Student: The target is a 2'-5' RNA ligase: MNTNYEVSEALFDYLLVVNPDVVVSKDVNRIRQFIATSLKDAAAITAPVYIPLFRSEFPQRFEDDFIDMVEAIAKRQSGFAIYTSRLEALKHADGRQSICVNVANPKPLMELHKSIMQCFDLKPQHFKPYMTVARGLDDAAIAKVLPALTQRLFVRSFNCHCLTLMRRPVTGGKYERVRDIVFGDIEHMTGSLFNYAA

The starting nanobody is: QVQLVESGGGVVQPGRSLRLSCAASGFTALLWILGWYRQAPGKQRELVASINSVSGRKNYADSVKGRFTISRDNSKNTMYLQMNSLKPEDTAVYYCAKWDPQEMGILDVYWGQGTQVTVSS

Predicted structure:
């Protein structure tokens, strides 16, 4: 069947993210200031600091239903550490590039993304978690700033214990926070002797 | 491929009941939103009721609250709409729908073929 949605309602751009802690956020913003100063281009760094997990566009009347699904996933998730390792450039299909912070231990975030995809009966695909530092850079801009950034590691860590749902009109603009969805610390141990060594 | 097949429509007198069924196939076990829409002659298609497959959250149009009940049978992959106290204004083609978000895109809607419900004296 034709699945194109005829829009009789305003669509919203929903983005599910992990936010880093204050320390990592400040460190990313310091790199953003270096880039902005070097390029004289503040627009390249206006995005908040986060790791995107899932983005979709739908009417606001489905917001609570989407939150229900994410809450069901989060309820079974224990907190985990996220480690970063380095800055890298990513080239997009339009030929422009981003500078991003890599996630060194991507598996927990890959499993969360996969769980979300499976709940919506979407086909699994490659997913690479990262934090965007700067985007929309042409080759000249990359040549100017990237050498200083890739000669060193960006080794940081922070704990992930919730997901944040954000929303904006599909016409663009600033994302607004809708809901923080806290992970469940499932203490339903099976009572296995394997987990209780004497 | 997703397939939705409605049944249970018909012609009934006001005050009577009908039960619509939607048999769903062509997808894995995890569903997000299933629902019923209706389209009366000369009107836009409107939501009647929906059910979240995970949370059980149900939503109803104000015009059917207290009269219609949406439910599902997981063992049969079938969704139902129990329509009680039917009124002439409930006359419409009723469509089963499945709503799925798309990653990096606009949510998809899959429609059934529709089943006619006519309420007349």
């Amino acid at each position: 069947m034709n699945t194109n949605y005829e829009v009789s309602e305003a669509l919203f751009d929903y983005l599910l993210v992990v936010n880093p802690d204050v320390v990592v956020s400040k460190d990313v913003n310091r790199i953003r200031q270096f880039i902005a100063t070097s390029l004289k281009d503040a627009a390249a760094i206006t995005a908040p600091v986060y790791i995107p997990l899932f983005r979709s566009e739908f009417p606001q009347r489905f917001e609570d239903d989407f939150i229900d699904m994410v809450e069901a996933i989060a309820k079974r998730q224990s907190g985990f550490a996220i480690y970063t390792s380095r800055l890298e450039a990513l080239k997009h299909a339009d030929g422009r590039q981003s500078i991003c912070v890599n996630v060194a231990n991507p598996k927990p975030l890959m499993e969360l993304h996969k769980s979300i995809m499976q709940c919506f009966d979407l086909k699994p695909q490659h997913f690479k978690p990262y934090m965007t530092v700067a985007r929309g850079l042409d080759d000249a801009a990359i040549a100017k700033v990237l050498p200083a950034l890739t000669q060193r590691l960006f080794v940081r860590s922070f704990n992930c214990h919730c997901l944040t749902l954000m929303r904006r009109p599909v016409t663009g603009g600033k994302y607004e926070r809708v809901r923080d969805i806290v992970f469940g610390d499932i203490e339903h141990m099976t009572g296995s002797l394997f987990n209780y060594a004497a | 491929q997703v397939q939705l097949v409605e049944s249970g429509g018909g012609v009934v007198q006001p005050g009577r009941s009908l039960r619509l069924s939607c048999a769903a196939s062509g997808f894995t076990a995890l569903l997000w939103i299933l629902g019923w829409y209706r389209q009366a002659p000369g009107k836009q298609r409107e939501l009647v009721a929906s059910i979240n497959s995970v949370s059980g959250r149900k939503n109803y149009a104000d015009s059917v609250k207290g009269r219609f009940t949406i439910s599902r049978d997981n063992s049969k992959n079938t969704m139902y709409l129990q329509m009680n106290s039917l009124k002439p204004e409930d006359t419409a083609v009723y469509y089963c729908a499945k709503w799925d978000p798309q990653e990096m895109g606009i949510l998809d809607v899959y429609w059934g073929q529709g089943t006619q419900v006519t309420v007349s004296s």

How does it sit?

Tutor: With each chain numbered sequentially, the binder's CDR3 loop pairs its backbone with target Arg55 and Glu57, while its Leu107 rests against target Tyr5, Phe58 and Phe62. In CDR1, Trp32 meets a hydrophobic target patch including Phe66, Met69 and Phe120. CDR2 faces an acidic helix. The structures are models, so every effect on binding is a prediction, not a measurement.

Student: Does the binder mutation N59H loosen the hold on the target?

Tutor: No, the predicted hold is about the same. Asn59 in CDR2 only grazes target Asp65, and histidine finds no lasting contact, so little seems at stake.

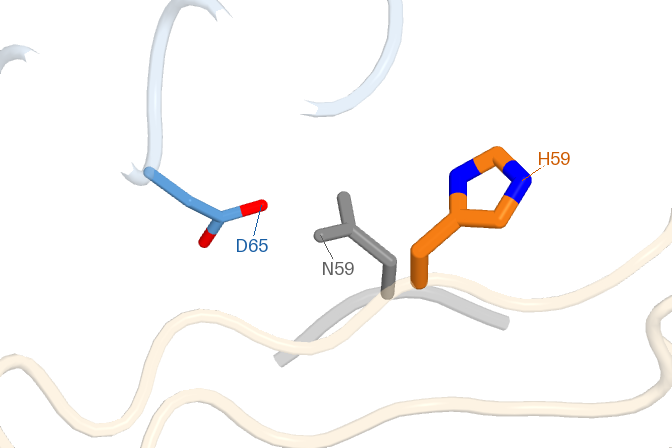
N59H beside target Asp65, with the old side chain gray, the new one orange and target residues blue. These views use one predicted model apiece and draw its polar contacts as dashes; the text goes by what most predictions agree on, which may be fewer bonds.

Student: Is R57K bad news for binding?

Tutor: Yes, predicted binding suffers. Arg57 in CDR2 lies against target Asp64 and forms salt bridges with Asp65 and Asp68. Lysine bridges only to Asp64, and some CDR1 contacts disappear. The charge is unchanged, so arginine's reach and forked tip probably matter.

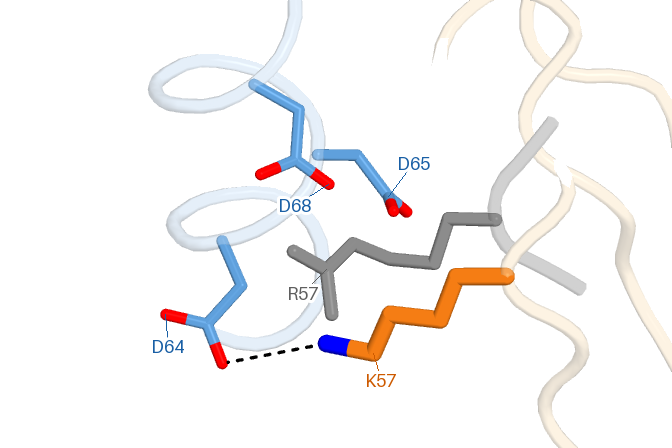
R57K with target Asp64, Asp65 and Asp68.

Student: Is the I106K mutant predicted to bind better?

Tutor: No, it is predicted comparable. Ile106 in CDR3 touches target Leu11 and Glu57. Lysine keeps the Leu11 contact, perhaps through its hydrocarbon stem, but makes no salt bridge with Glu57.

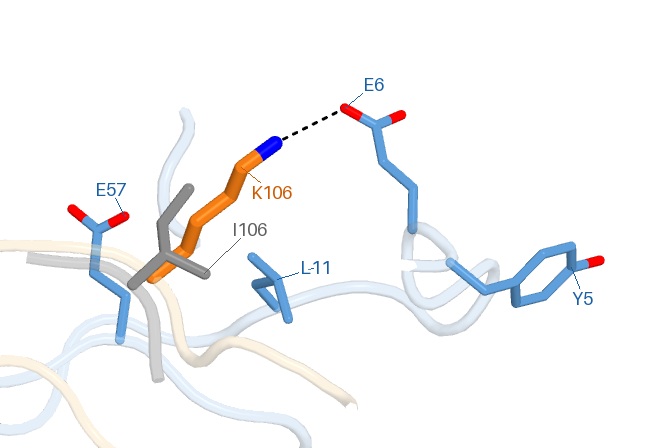
I106K near target Leu11 and Glu57.

Student: Does R57T weaken the hold?

Tutor: Yes, the expected hold is far weaker. The mutant has no reliable modelled placement, so its contacts are unknown. Short, neutral threonine presumably cannot replace arginine's salt bridges to the acidic helix.

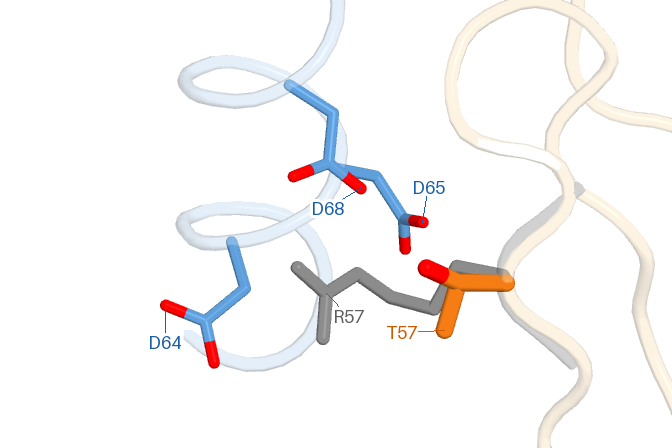
R57T overlaid on the working design's pose, by target Asp64, Asp65 and Asp68.

Student: Does I106P spell trouble?

Tutor: No, the prediction is neutral. Proline also keeps target Leu11 and lets go of Glu57, suggesting that this loop position tolerates quite different shapes.

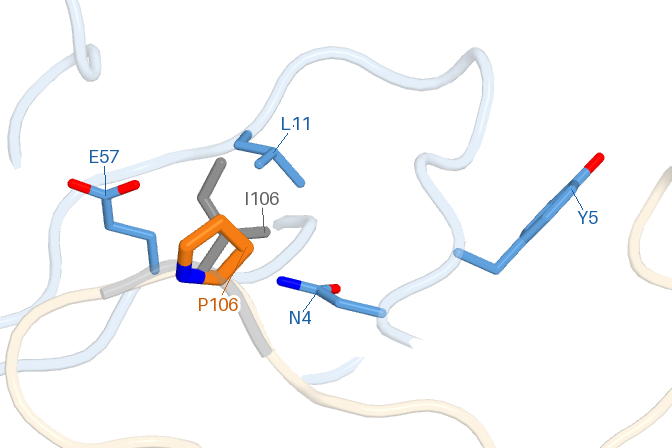
I106P among target Asn4, Tyr5, Leu11 and Glu57.

Student: Is D100T/P101E/L107I predicted to improve binding?

Tutor: No, it is predicted far worse, with no dependable pose. In the working design, Asp100 skims target Phe120, Pro101 rests on it, and Leu107 meets the target's aromatic cluster. A charge beside Phe120 or altered branching at 107 could hurt, but the effects cannot be separated.

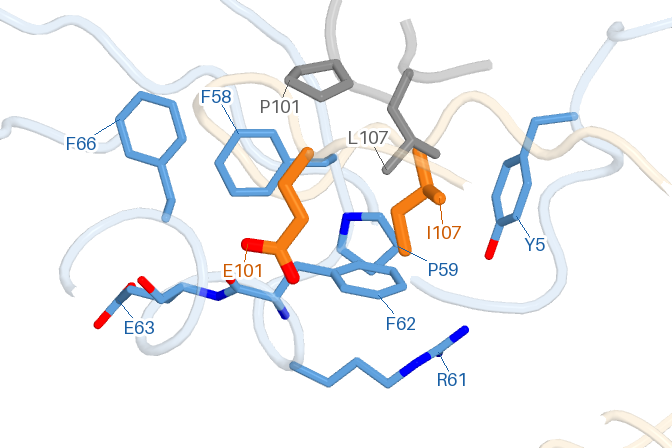
L107I and P101E overlaid on the working design's pose, near target Tyr5, Phe58, Phe62 and Phe66.

Student: Does F27L reduce the grip?

Tutor: No, the computed grip is much the same. Phe27 in CDR1 hardly reaches target Asp121 and leucine has no stable partner, so the ring appears dispensable.

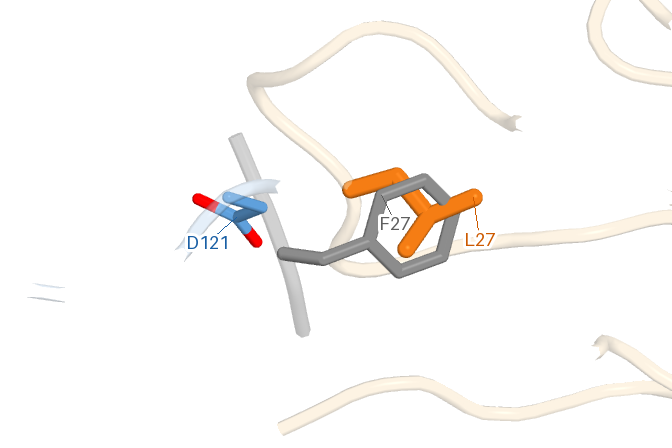
F27L beside target Asp121.

Student: Is T28N bad for binding?

Tutor: No, it is neutral in the predictions. Binder Thr28 sits against target Asp121 and hydrogen-bonds to it, whereas asparagine merely brushes it. That bond apparently contributes little.

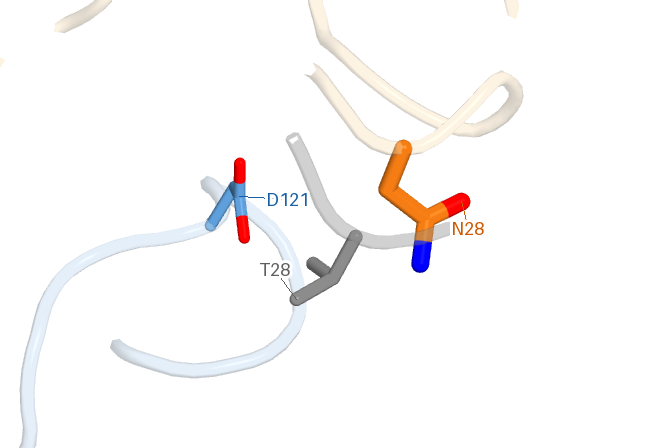
T28N beside target Asp121.

Student: Is Y110F expected to be the better binder?

Tutor: No, it is expected to be comparable, and the starting sequence remains the working design. Either ring at this CDR3 position leans on target Thr3, so the hydroxyl seems unnecessary.

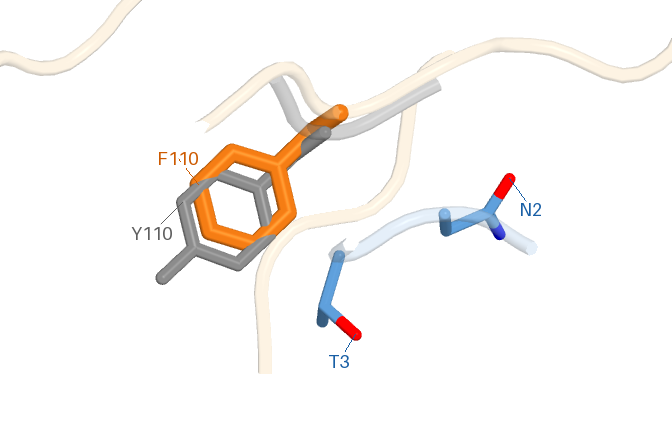
Y110F with target Asn2 and Thr3.

Student: Does E103Y loosen the hold?

Tutor: No, the predicted hold becomes far firmer, and the mutation enters the working design. Glu103 in CDR3 lies against target Phe54, His113 and Met117. Tyrosine keeps these neighbours and adds Gln125. An aromatic ring probably suits this largely nonpolar site better than a carboxylate, which is costly to withdraw from water.

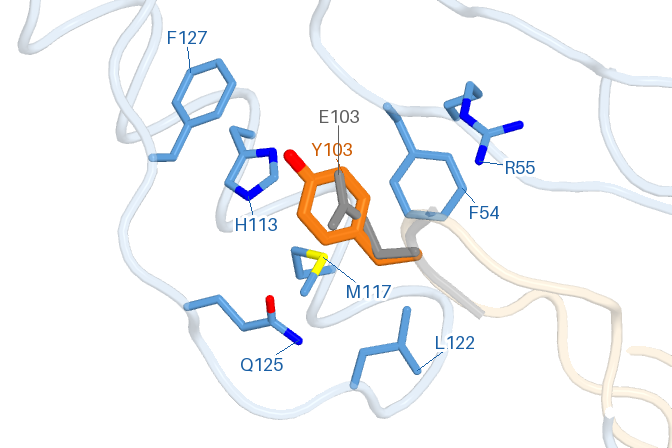
E103Y among target Phe54, His113, Met117 and Gln125.

Student: Is W99L bad news on top of that?

Tutor: No, good news: predicted binding rises, and the working design keeps it. Both residues at this CDR3 position touch target Phe62. Elsewhere, binder Leu30 reaches target Cys119 and binder Trp32 regains contacts with target Asp65 that disappear with E103Y, although binder Arg57 loses its Asp65 bridge. The smaller side chain may let the loops settle differently.

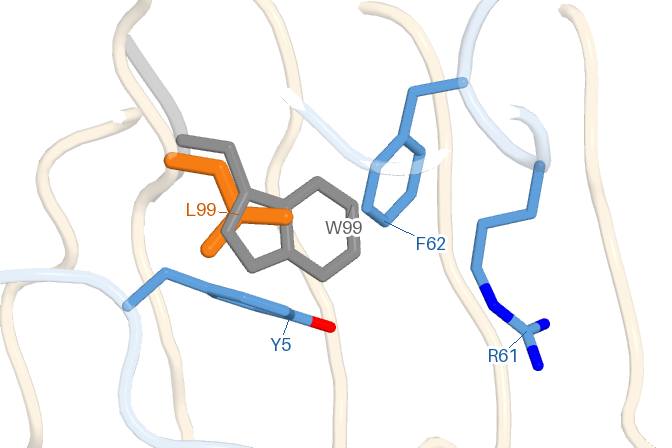
W99L near target Tyr5, Arg61 and Phe62.

Student: Is P101F/Y103E/I106P predicted to bind better?

Tutor: No, it is predicted comparable. Binder Phe101 reaches beyond target Phe120 to Phe58, Phe66 and Met69. Binder Glu103 loses target Gln125 but hydrogen-bonds to His113, and binder Pro106 trades target Leu11 and Glu57 for Asn4. The wider packing may offset giving up tyrosine, though P101F is never tested alone.

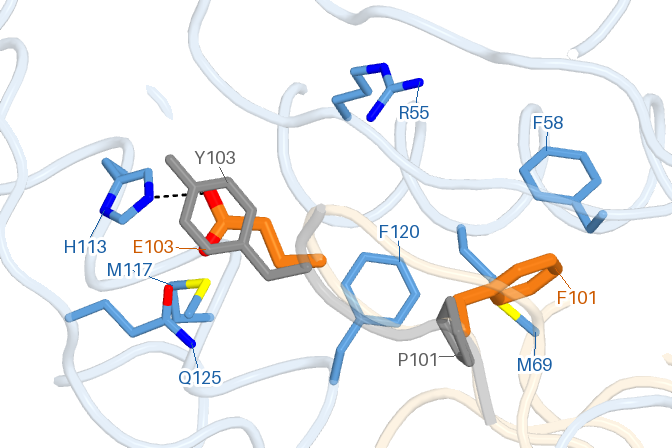
Y103E and P101F with target Phe58, Met69, His113, Met117 and Phe120.

Student: Does D108Q weaken the grip?

Tutor: No, the modelled grip is essentially unaffected. Asp108 in CDR3 only skirts target Asn2 and Thr3, and glutamine makes no persistent contact, so the charge seems unimportant.

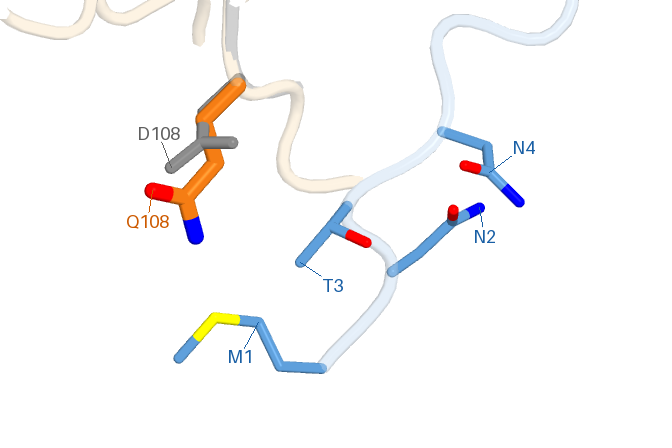
D108Q beside target Met1 through Asn4.

Student: Is W32F/N52R/I106L harmful?

Tutor: Yes, predicted binding suffers greatly, and no trustworthy pose emerges. The mutations alter binder Trp32 on the hydrophobic patch, Asn52, which hydrogen-bonds to target Asp65, and the seemingly tolerant Ile106. Arginine may be too bulky at 52 despite its complementary charge, but no single mutation can be blamed.

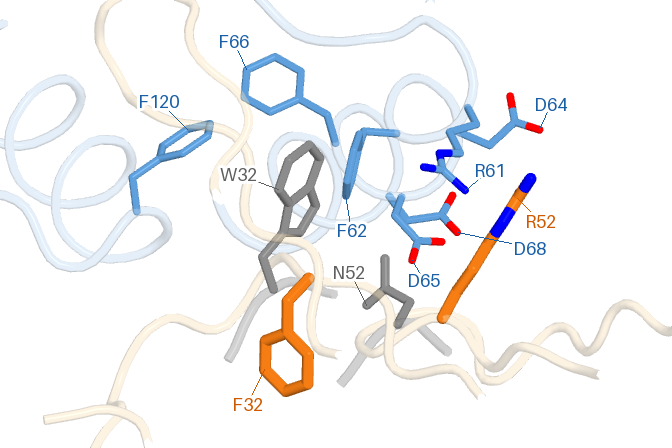
W32F and N52R overlaid on the working design's pose, near target Phe62, Asp65, Phe66 and Asp68.

Student: Is W32Y/M104N/Y110S predicted to be the better binder?

Tutor: Yes, it is predicted better and becomes the working design. Binder Tyr32 gives up tryptophan's broad packing and just grazes target Met69, but binder Leu31 gains target Met69 and Ile73, and binder Leu30 swaps packing for a backbone hydrogen bond with target Cys119. Binder Asn104 keeps the backbone bond to target Arg55 without methionine's packing, while binder Ser110 hydrogen-bonds to target Asn2 in place of a ring contact. Repacking of CDR1 may help, but the credit belongs to the whole set.

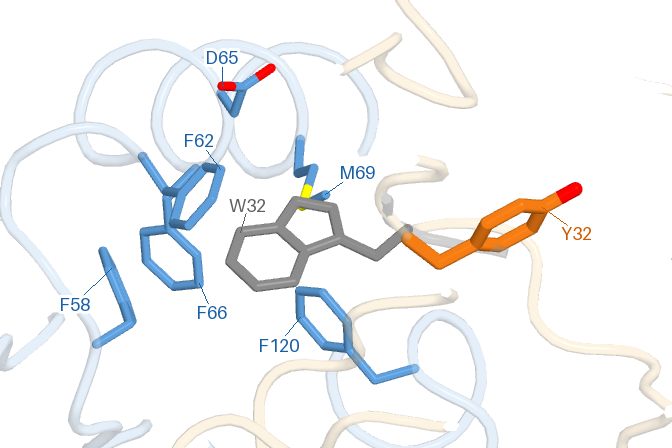
W32Y with target Phe62, Asp65, Phe66, Met69 and Phe120.

Student: Does A29S reduce the hold?

Tutor: No, the predicted hold stays level. Ala29 in CDR1 scarcely meets target Cys119, Phe120 and Asp121. Serine sits more fully against the last two, yet those contacts bring no evident benefit.

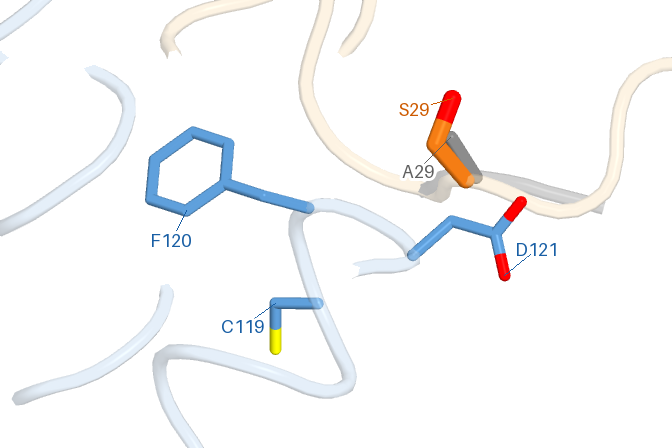
A29S beside target Cys119, Phe120 and Asp121.

Student: Is N104D bad news?

Tutor: No, the predicted effect is neutral. Binder Asp104 retains the backbone bond to target Arg55 and adds a salt bridge with it. The cost of shedding water may cancel that attraction.

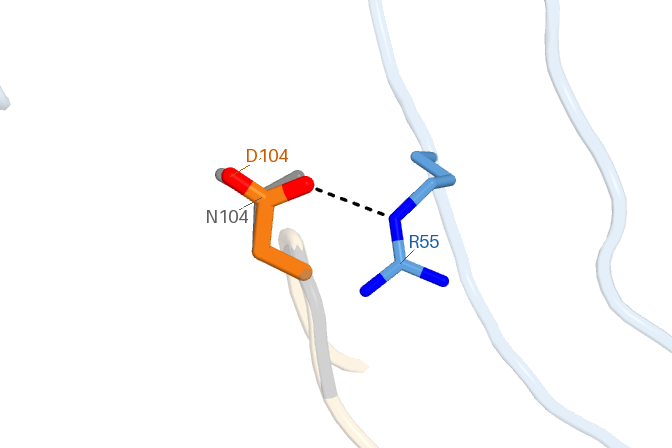
N104D beside target Arg55.

Student: Which design comes out best overall?

Tutor: The one carrying W32Y/W99L/E103Y/M104N/Y110S, predicted to bind far better than the start: QVQLVESGGGVVQPGRSLRLSCAASGFTALLYILGWYRQAPGKQRELVASINSVSGRKNYADSVKGRFTISRDNSKNTMYLQMNSLKPEDTAVYYCAKLDPQYNGILDVSWGQGTQVTVSS

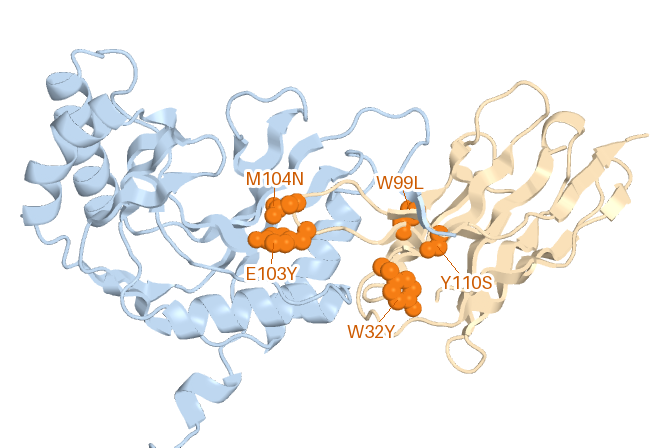
The final complex, with the target pale blue, the binder pale orange and side chains that differ from the start as orange spheres.

Student: What does this target want from a binder?

Tutor: The predictions favor tyrosine at binder position 103, against target Phe54, His113 and Met117, and leucine over tryptophan at 99, beside target Phe62. At the acidic helix they favor binder Arg57, accompanied by hydrogen bonds from the small, polar Asn52 and Ser55.

In the best model, binder Leu31, Pro101 and Leu107 cover hydrophobic surface, while the CDR3 backbone pairs with target Arg55, Glu57 and the N-terminal stretch. Binder Tyr32, Asn104 and Ser110 are favored as a group, and position 106 allows variety.

The predictions argue against lysine or threonine at 57, and against the combinations D100T/P101E/L107I and W32F/N52R/I106L. An extra modelled contact, even a salt bridge, does not always improve predicted binding.